Student: What is the target?

Tutor: HypA, a hydrogenase maturation factor. The site covers a helical stretch, the loop after it and the nearby N-terminus.

Student: The binder is an antibody Fv, numbered sequentially along each chain.

Target: MHELAVTESLLKTATEYALENDAKKVTSLNLLIGTLSGIVDDSVQFYWDMISADTICSQAKLNIERQPAKFKCQSCQTEYALDGELSPCPNCGSVNIRVIAGDEFLLQSIEIEK

Starting design: VH: EVQLVESGGGLVQPKGSLKLSCAASGFDFEYDFMNWVRQAPGKGLEWVARIMRERSNYVTYYADSVKDRFTISRDDSQSMLYLQMNNLKTEDTAMYYCVRGDFKYWGQGTSVTVSS VL: DIQMTQSPASLSASVGETVTITCRASGNIEDWFAWFQQKQGKSPQLLVYNTDNLADGVPSRFSGSGSGTQYSLKINSLQPEDFGSYYCQHLDMYSVTFGGGTKLEIK

A model of the two together, with the target as the first chain:
Amino acid sequence: MHELAVTESLLKTATEYALENDAKKVTSLNLLIGTLSGIVDDSVQFYWDMISADTICSQAKLNIERQPAKFKCQSCQTEYALDGELSPCPNCGSVNIRVIAGDEFLLQSIEIEK
Amino acid sequence: EVQLVESGGGLVQPKGSLKLSCAASGFDFEYDFMNWVRQAPGKGLEWVARIMRERSNYVTYYADSVKDRFTISRDDSQSMLYLQMNNLKTEDTAMYYCVRGDFKYWGQGTSVTVSS
Amino acid sequence: DIQMTQSPASLSASVGETVTITCRASGNIEDWFAWFQQKQGKSPQLLVYNTDNLADGVPSRFSGSGSGTQYSLKINSLQPEDFGSYYCQHLDMYSVTFGGGTKLEIK
Repeated sequence: MHELAVTESLLKTATEYALENDAKKVTSLNLLIGTLSGIVDDSVQFYWDMISADTICSQAKLNIERQPAKFKCQSCQTEYALDGELSPCPNCGSVNIRVIAGDEFLLQSIEIEK
Repeated sequence: EVQLVESGGGLVQPKGSLKLSCAASGFDFEYDFMNWVRQAPGKGLEWVARIMRERSNYVTYYADSVKDRFTISRDDSQSMLYLQMNNLKTEDTAMYYCVRGDFKYWGQGTSVTVSS
Repeated sequence: DIQMTQSPASLSASVGETVTITCRASGNIEDWFAWFQQKQGKSPQLLVYNTDNLADGVPSRFSGSGSGTQYSLKINSLQPEDFGSYYCQHLDMYSVTFGGGTKLEIK
């Protein structure tokens, strides 16, 4: 399951930033996780609690913002969210659509204590 | 230094009950999830239960072998972990270990014997 | 639920030898995999976590490896203090599973 791997990458990135800024501790991390990413919030929290113990990120709070799925019709360029049922583009009826948001896993910011 | 100290083991008859305790120190107990692991005499390790931290709503998980008979709980204000064991069976005879969520720290164990 | 088959169940070896202990899973493991050492009469101790990371204070003669369904613990140049029992472990958010164990004895 890729949640452990992405959580390890998160710890590495947060630790590198903290060390570059002479931080004593990382106190929180702000994450953007898309609804299409397949990543489960509770699983990320679980692995974070396991791997961050005894590190500069020990006890750091994870703040997770969910990014809704968004699509762009390639025929008429209309941007829309799926609203329960799959359907063609609501403006022109095309099925030629592209995901433009909702597949993210991003570390947006980190809070530190110097 | 991290310490986990189990207590409350003993001899109990089948269908009896026993409550195990674990006193934690040397770390911020409230930020860790916790496990119980057991080992029957001469046998391997068997995970028993897990309890998550407050942020995860203290959700609990159990091995199938103990589900509906055992209840894991915690008291963060006293840094205590508990295992309430009901309807005990002879196969529950084991050394019971208190274990931190990352499995880096184990207590010394408390012995439970279920025998007529 | 993933079942773990650990082998061998017992192993005799001499000081200075290299040994390998294996665990096979009933399905692909994508998450936490670890190894523990237990000396007689003592609590288990973490040796290797997350497949191949040595726990603090564990000598470099220990190494873990594996992916998918097969994982191994290798002990180079056995020392007298290495004899005891070894357990593999898989876990996820819902459960923890240990292998049946390997008793490593002096030959």

Tutor: The structures and outcomes here are all computed predictions, not measurements.

Student: What does glycine in place of heavy-chain Arg50, in CDR-H2, do?

Tutor: The calculation strongly disfavors it. Arginine lies against target Phe46, whereas the mutant cannot be placed reliably. Glycine may remove both a cover for that ring and support for the loop.

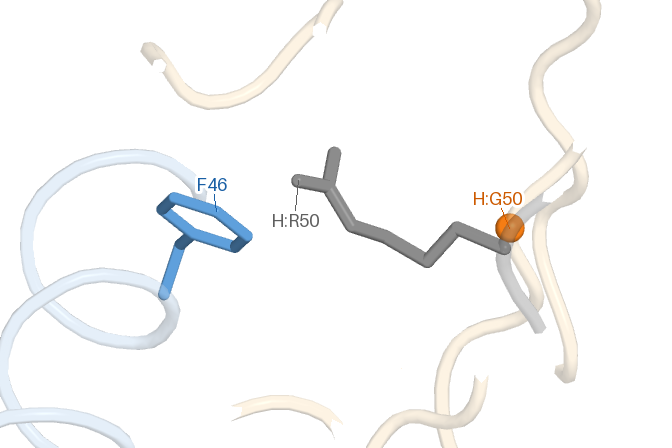
Glycine in place of heavy-chain Arg50 near target Phe46, with the old side chain gray, the new orange and target residues blue. Each close-up shows one of several predicted models, with close polar atoms joined by dashes; some don't hold up in repeat predictions, and the text doesn't count them.

Student: And serine in place of heavy-chain Arg53, in the same loop?

Tutor: This is favored and becomes the running best. Serine gives up a salt bridge to target Asp49, but heavy-chain Arg55 takes it over and also hydrogen-bonds to the target backbone at Gln59 and Ala60. Removing one arginine seemingly lets its neighbor settle better.

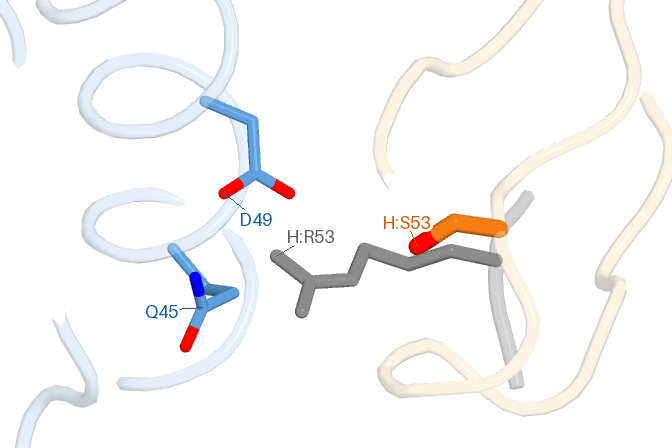
Serine in place of heavy-chain Arg53, with target Gln45 and Asp49.

Student: What about glutamate in place of light-chain Leu91, in CDR-L3?

Tutor: It is disfavored. Leucine nestles against target Phe46 and Met50, which glutamate hardly reaches, and heavy-chain Arg100 loses its salt bridge to target Asp54. A charge probably suits this greasy patch poorly.

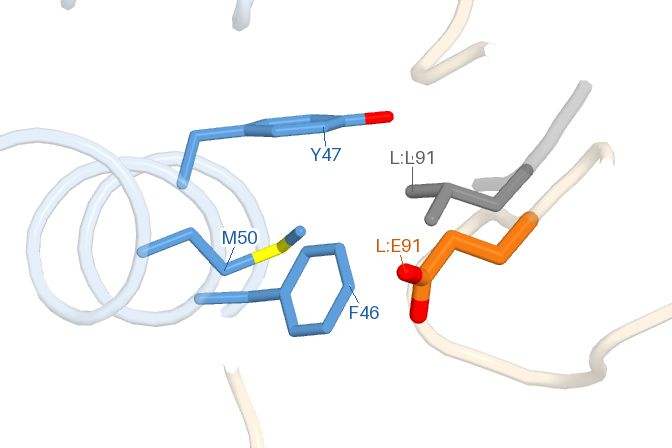
Glutamate in place of light-chain Leu91, with target Phe46, Tyr47 and Met50.

Student: Suppose we put tyrosine in place of heavy-chain Phe103 and histidine in place of light-chain Glu30?

Tutor: The pair is strongly disfavored. Phe103 grazes target Met50, while Glu30 rests on target His2 and makes a backbone hydrogen bond there. The mutant has no dependable binding pose, so the contacts cannot show which replacement is responsible.

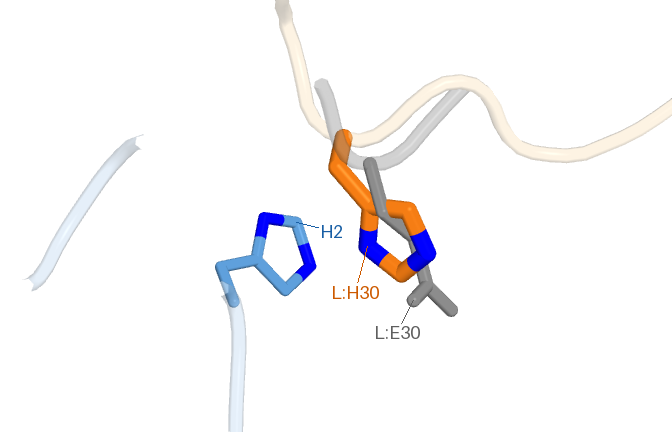
Histidine in place of light-chain Glu30 near target His2, overlaid on the earlier design's pose.

Student: How about serine in place of both heavy-chain Glu30 and Asp32, in CDR-H1?

Tutor: The calculation favors this mutant, making it the running best. Asp32 only brushes target Ala53, and neither Glu30 nor the serines hold a lasting contact. Heavy-chain Arg55 shifts a backbone hydrogen bond from target Gln59 to Ser58. Shedding negative charge near an acidic surface may help, though neither replacement can be credited alone.

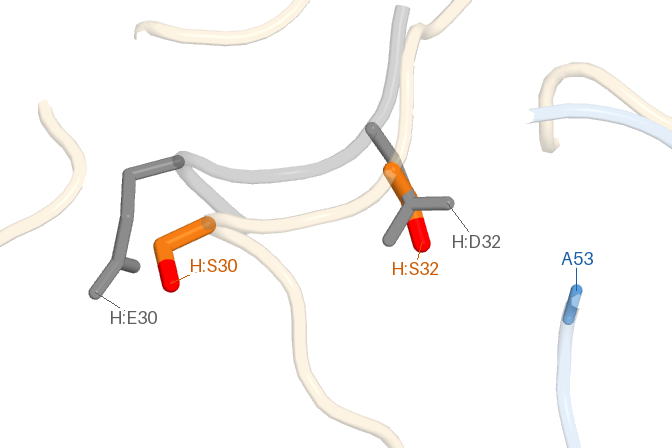
Serine in place of heavy-chain Glu30 and Asp32, with target Ala53.

Student: What follows from alanine in place of heavy-chain Arg50 with lysine in place of heavy-chain Arg55?

Tutor: They are strongly disfavored. Alanine loses touch with target Phe46. Lysine bonds to the target backbone at Gln59 and Ala60 but lacks the Asp49 salt bridge. Either loss could matter, and the first echoes the glycine mutant.

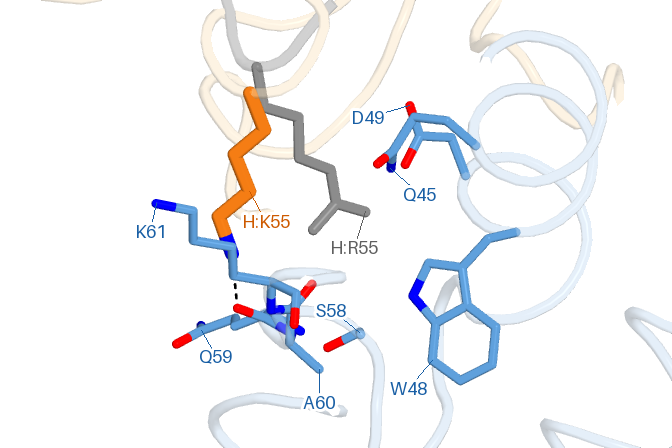
Lysine in place of heavy-chain Arg55, with target Asp49 and Ser58 through Lys61.

Student: And lysine in place of heavy-chain Ser56, in CDR-H2?

Tutor: That is disfavored. Serine skims target Gln45 and Asp49, while lysine lies along Gln45 and forms a salt bridge with Asp42. However, heavy-chain Arg55 loses its bond to target Ser58, and light-chain Met93 leaves target Ser43. The new bridge apparently fails to repay those disturbances.

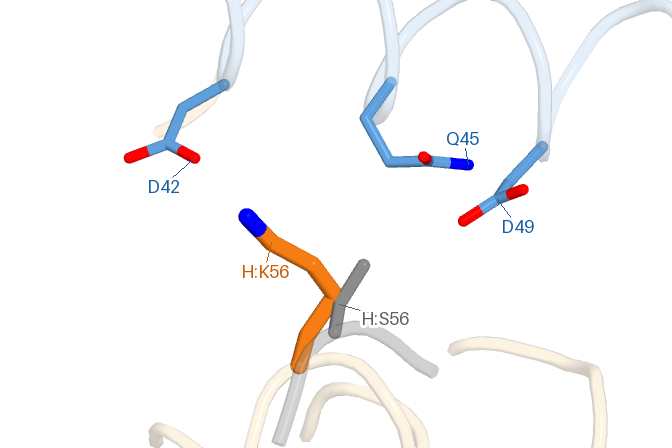
Lysine in place of heavy-chain Ser56, with target Asp42, Gln45 and Asp49.

Student: What of threonine in place of heavy-chain Tyr31 plus asparagine in place of light-chain Asp92?

Tutor: The calculation disfavors the combination. Tyrosine rests on target Gln59, which the shorter threonine scarcely meets. Light-chain position 92 stays at the fringe of target Phe46 and Tyr47. Losing the ring is a plausible cause, but it is not tested alone.

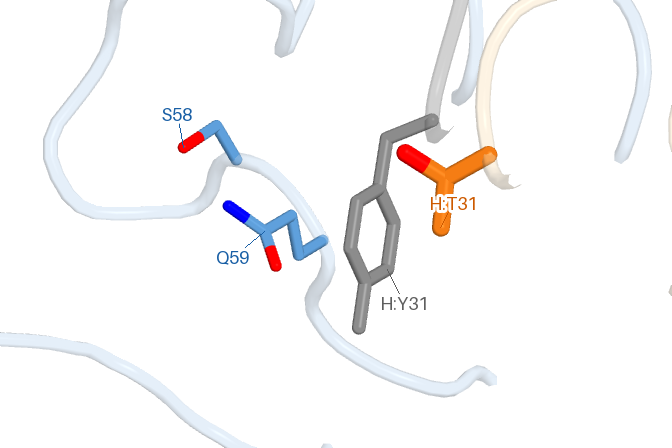
Threonine in place of heavy-chain Tyr31, with target Ser58 and Gln59.

Student: How does glutamate in place of heavy-chain Phe33, in CDR-H1, fare?

Tutor: It is about neutral, so the running best stays. Phenylalanine contacts target Phe46, Asp49 and Met50. Glutamate loses Met50 and brings its charge near Asp49, but heavy-chain Ser53 gains a hydrogen bond to Asp49, perhaps compensating.

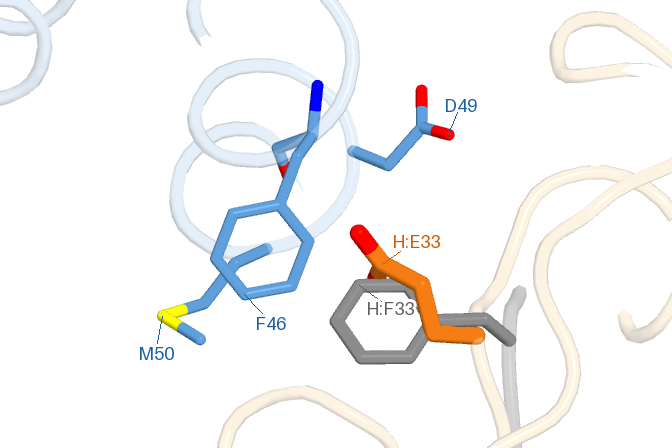
Glutamate in place of heavy-chain Phe33, with target Phe46, Asp49 and Met50.

Student: And isoleucine in place of light-chain Leu91?

Tutor: The calculation has no real preference, and leucine stays. Isoleucine sits against the same target Phe46 and Met50. Unlike glutamate, it preserves the nonpolar character this spot seems to need.

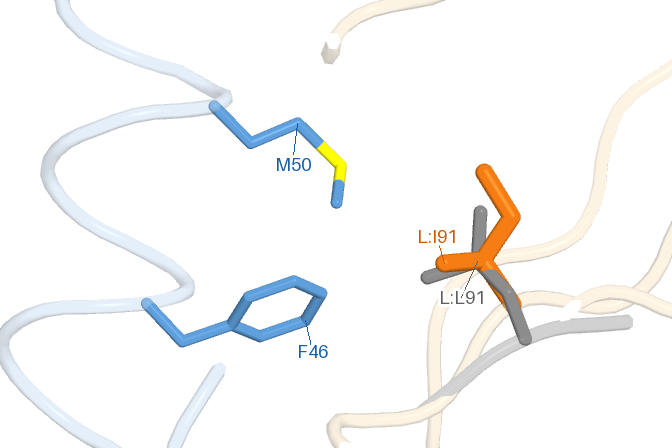
Isoleucine in place of light-chain Leu91, with target Phe46 and Met50.

Student: What about isoleucine in place of heavy-chain Arg100, in CDR-H3, with tyrosine in place of light-chain Leu91?

Tutor: This mutant is strongly disfavored. Isoleucine cannot reproduce the salt bridge to target Asp54, while tyrosine still meets target Phe46 and Met50. The missing bridge may be responsible, but so may the bulkier ring.

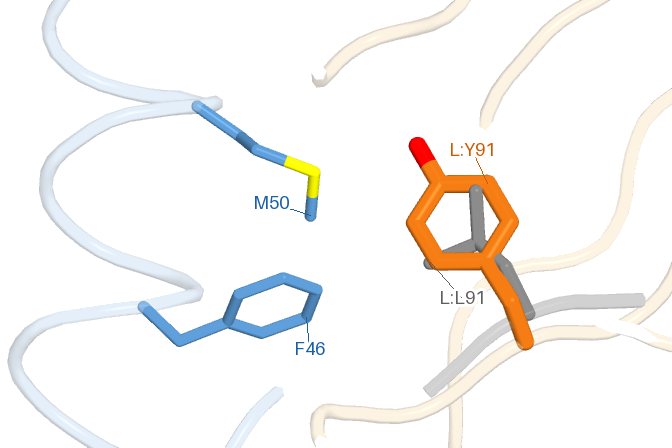
Tyrosine in place of light-chain Leu91, with target Phe46 and Met50.

Student: What happens with tyrosine in place of heavy-chain Gly101, in CDR-H3?

Tutor: The calculation strongly disfavors it. Glycine barely meets target Met50, whereas tyrosine presses on Met50 and Ala53. Yet heavy-chain Arg100 loses target Asp54, heavy-chain Asp102 leaves Met50, and heavy-chain Arg55 loses target Ser58. The ring probably displaces its neighbors.

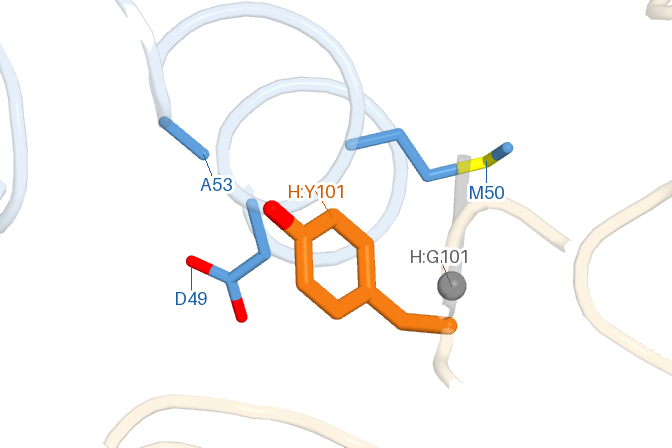
Tyrosine in place of heavy-chain Gly101, with target Asp49, Met50 and Ala53.

Student: And glutamate in place of heavy-chain Arg55 with histidine in place of light-chain Asn50, in CDR-L2?

Tutor: Together they are disfavored. Glutamate pairs with target Lys61 but abandons the Asp49 bridge and the backbone bonds. Histidine keeps asparagine's hydrogen bond to target Glu8 and adds contact with Leu4. That points toward losing arginine as the cost, without proving it.

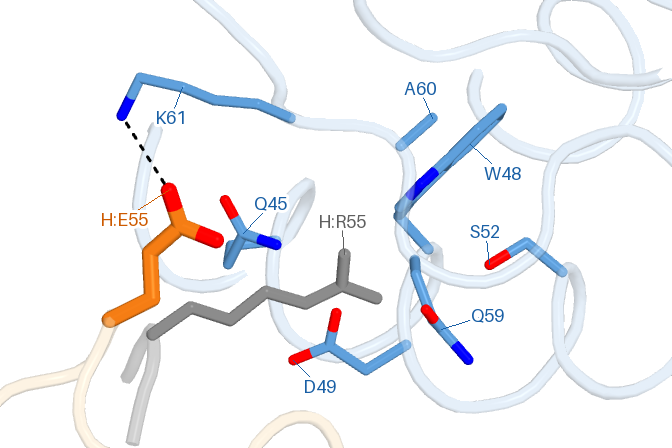
Glutamate in place of heavy-chain Arg55, with target Asp49, Gln59, Ala60 and Lys61.

Student: How about valine in place of heavy-chain Phe33?

Tutor: It comes out roughly level and is not kept. Valine retains only target Phe46, and heavy-chain Ser53 again bonds to target Asp49. With the glutamate result, this suggests the ring is dispensable.

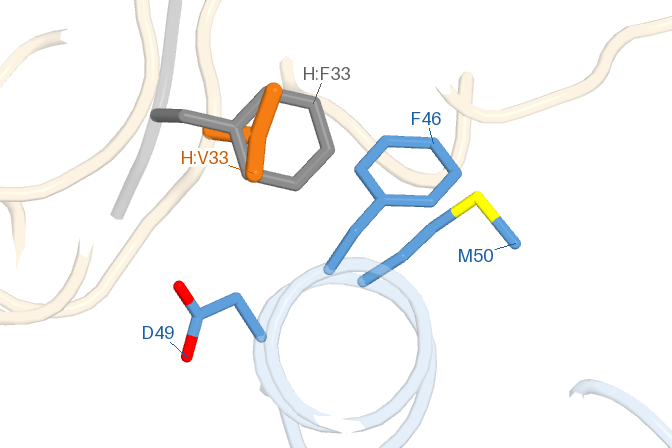
Valine in place of heavy-chain Phe33, with target Phe46, Asp49 and Met50.

Student: What about tyrosine in place of light-chain Trp32, in CDR-L1, and asparagine in place of light-chain Asp92?

Tutor: The pair is neither favored nor disfavored, so the running best stands. Tyrosine covers target Met50 as tryptophan does, and position 92 remains peripheral. A smaller aromatic ring appears adequate in this pairing.

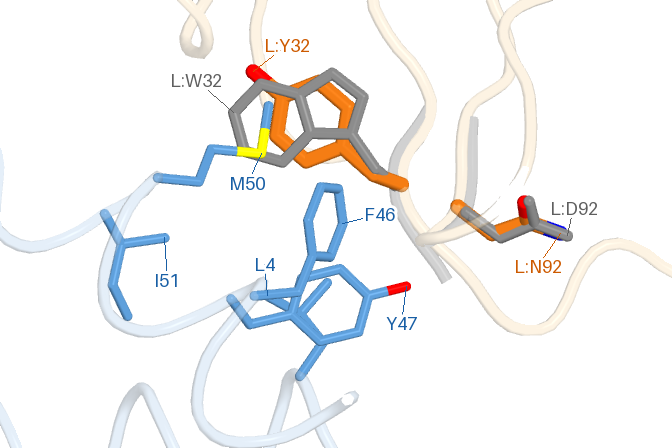
Tyrosine in place of light-chain Trp32 and asparagine in place of light-chain Asp92, with target Phe46, Tyr47 and Met50.

Student: And threonine in place of heavy-chain Asp102, in CDR-H3?

Tutor: It is disfavored by the calculation. Both side chains lie against target Met50, and threonine removes a negative charge close to target Asp54. That ought to help, so the contacts do not explain the result.

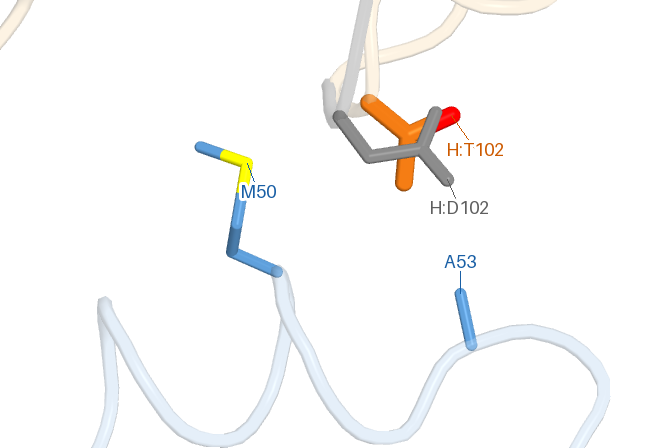
Threonine in place of heavy-chain Asp102, with target Met50 and Ala53.

Student: What does serine in place of heavy-chain Phe27 do, alongside proline in place of light-chain Trp32?

Tutor: The calculation finds little difference, and neither is kept. Heavy-chain position 27 has no lasting target contact either way. Proline keeps tryptophan's contact with target Met50 and adds Leu4 and Tyr47, so a compact nonpolar ring may also serve.

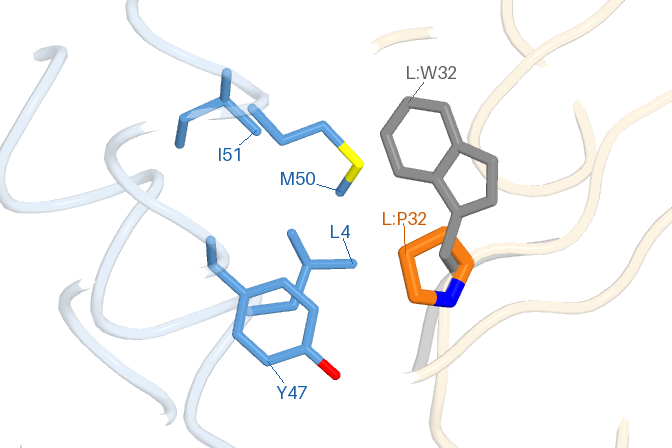
Proline in place of light-chain Trp32, with target Leu4, Tyr47 and Met50.

Student: Which design is best overall?

Tutor: The one with serine in place of heavy-chain Glu30, Asp32 and Arg53. It is strongly favored over the start, though its predicted interface is only moderately confident.

Final design: VH: EVQLVESGGGLVQPKGSLKLSCAASGFDFSYSFMNWVRQAPGKGLEWVARIMSERSNYVTYYADSVKDRFTISRDDSQSMLYLQMNNLKTEDTAMYYCVRGDFKYWGQGTSVTVSS VL: DIQMTQSPASLSASVGETVTITCRASGNIEDWFAWFQQKQGKSPQLLVYNTDNLADGVPSRFSGSGSGTQYSLKINSLQPEDFGSYYCQHLDMYSVTFGGGTKLEIK

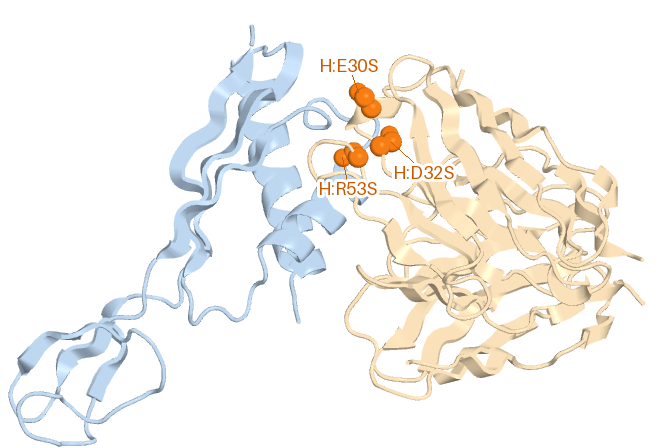
The final complex, with the target pale blue, the binder pale orange and changed side chains as orange spheres.

Student: So what does this target want from a binder?

Tutor: The predictions favor covering target Phe46 and Met50, with leucine or isoleucine at light-chain 91 and the long arginine at heavy-chain 50. They also favor arginines at heavy-chain 55 and 100, facing target Asp49 and Asp54, and perhaps tyrosine at heavy-chain 31 against target Gln59, though these three are replaced only in double mutants. Serine suits heavy-chain 53 and, jointly, 30 and 32. Heavy-chain 33 and light-chain 32 appear tolerant.

The predictions argue against glutamate at light-chain 91, bulk at heavy-chain Gly101, lysine at heavy-chain 56 and threonine at heavy-chain Asp102. An added contact seems worth little here if it unsettles the existing ones.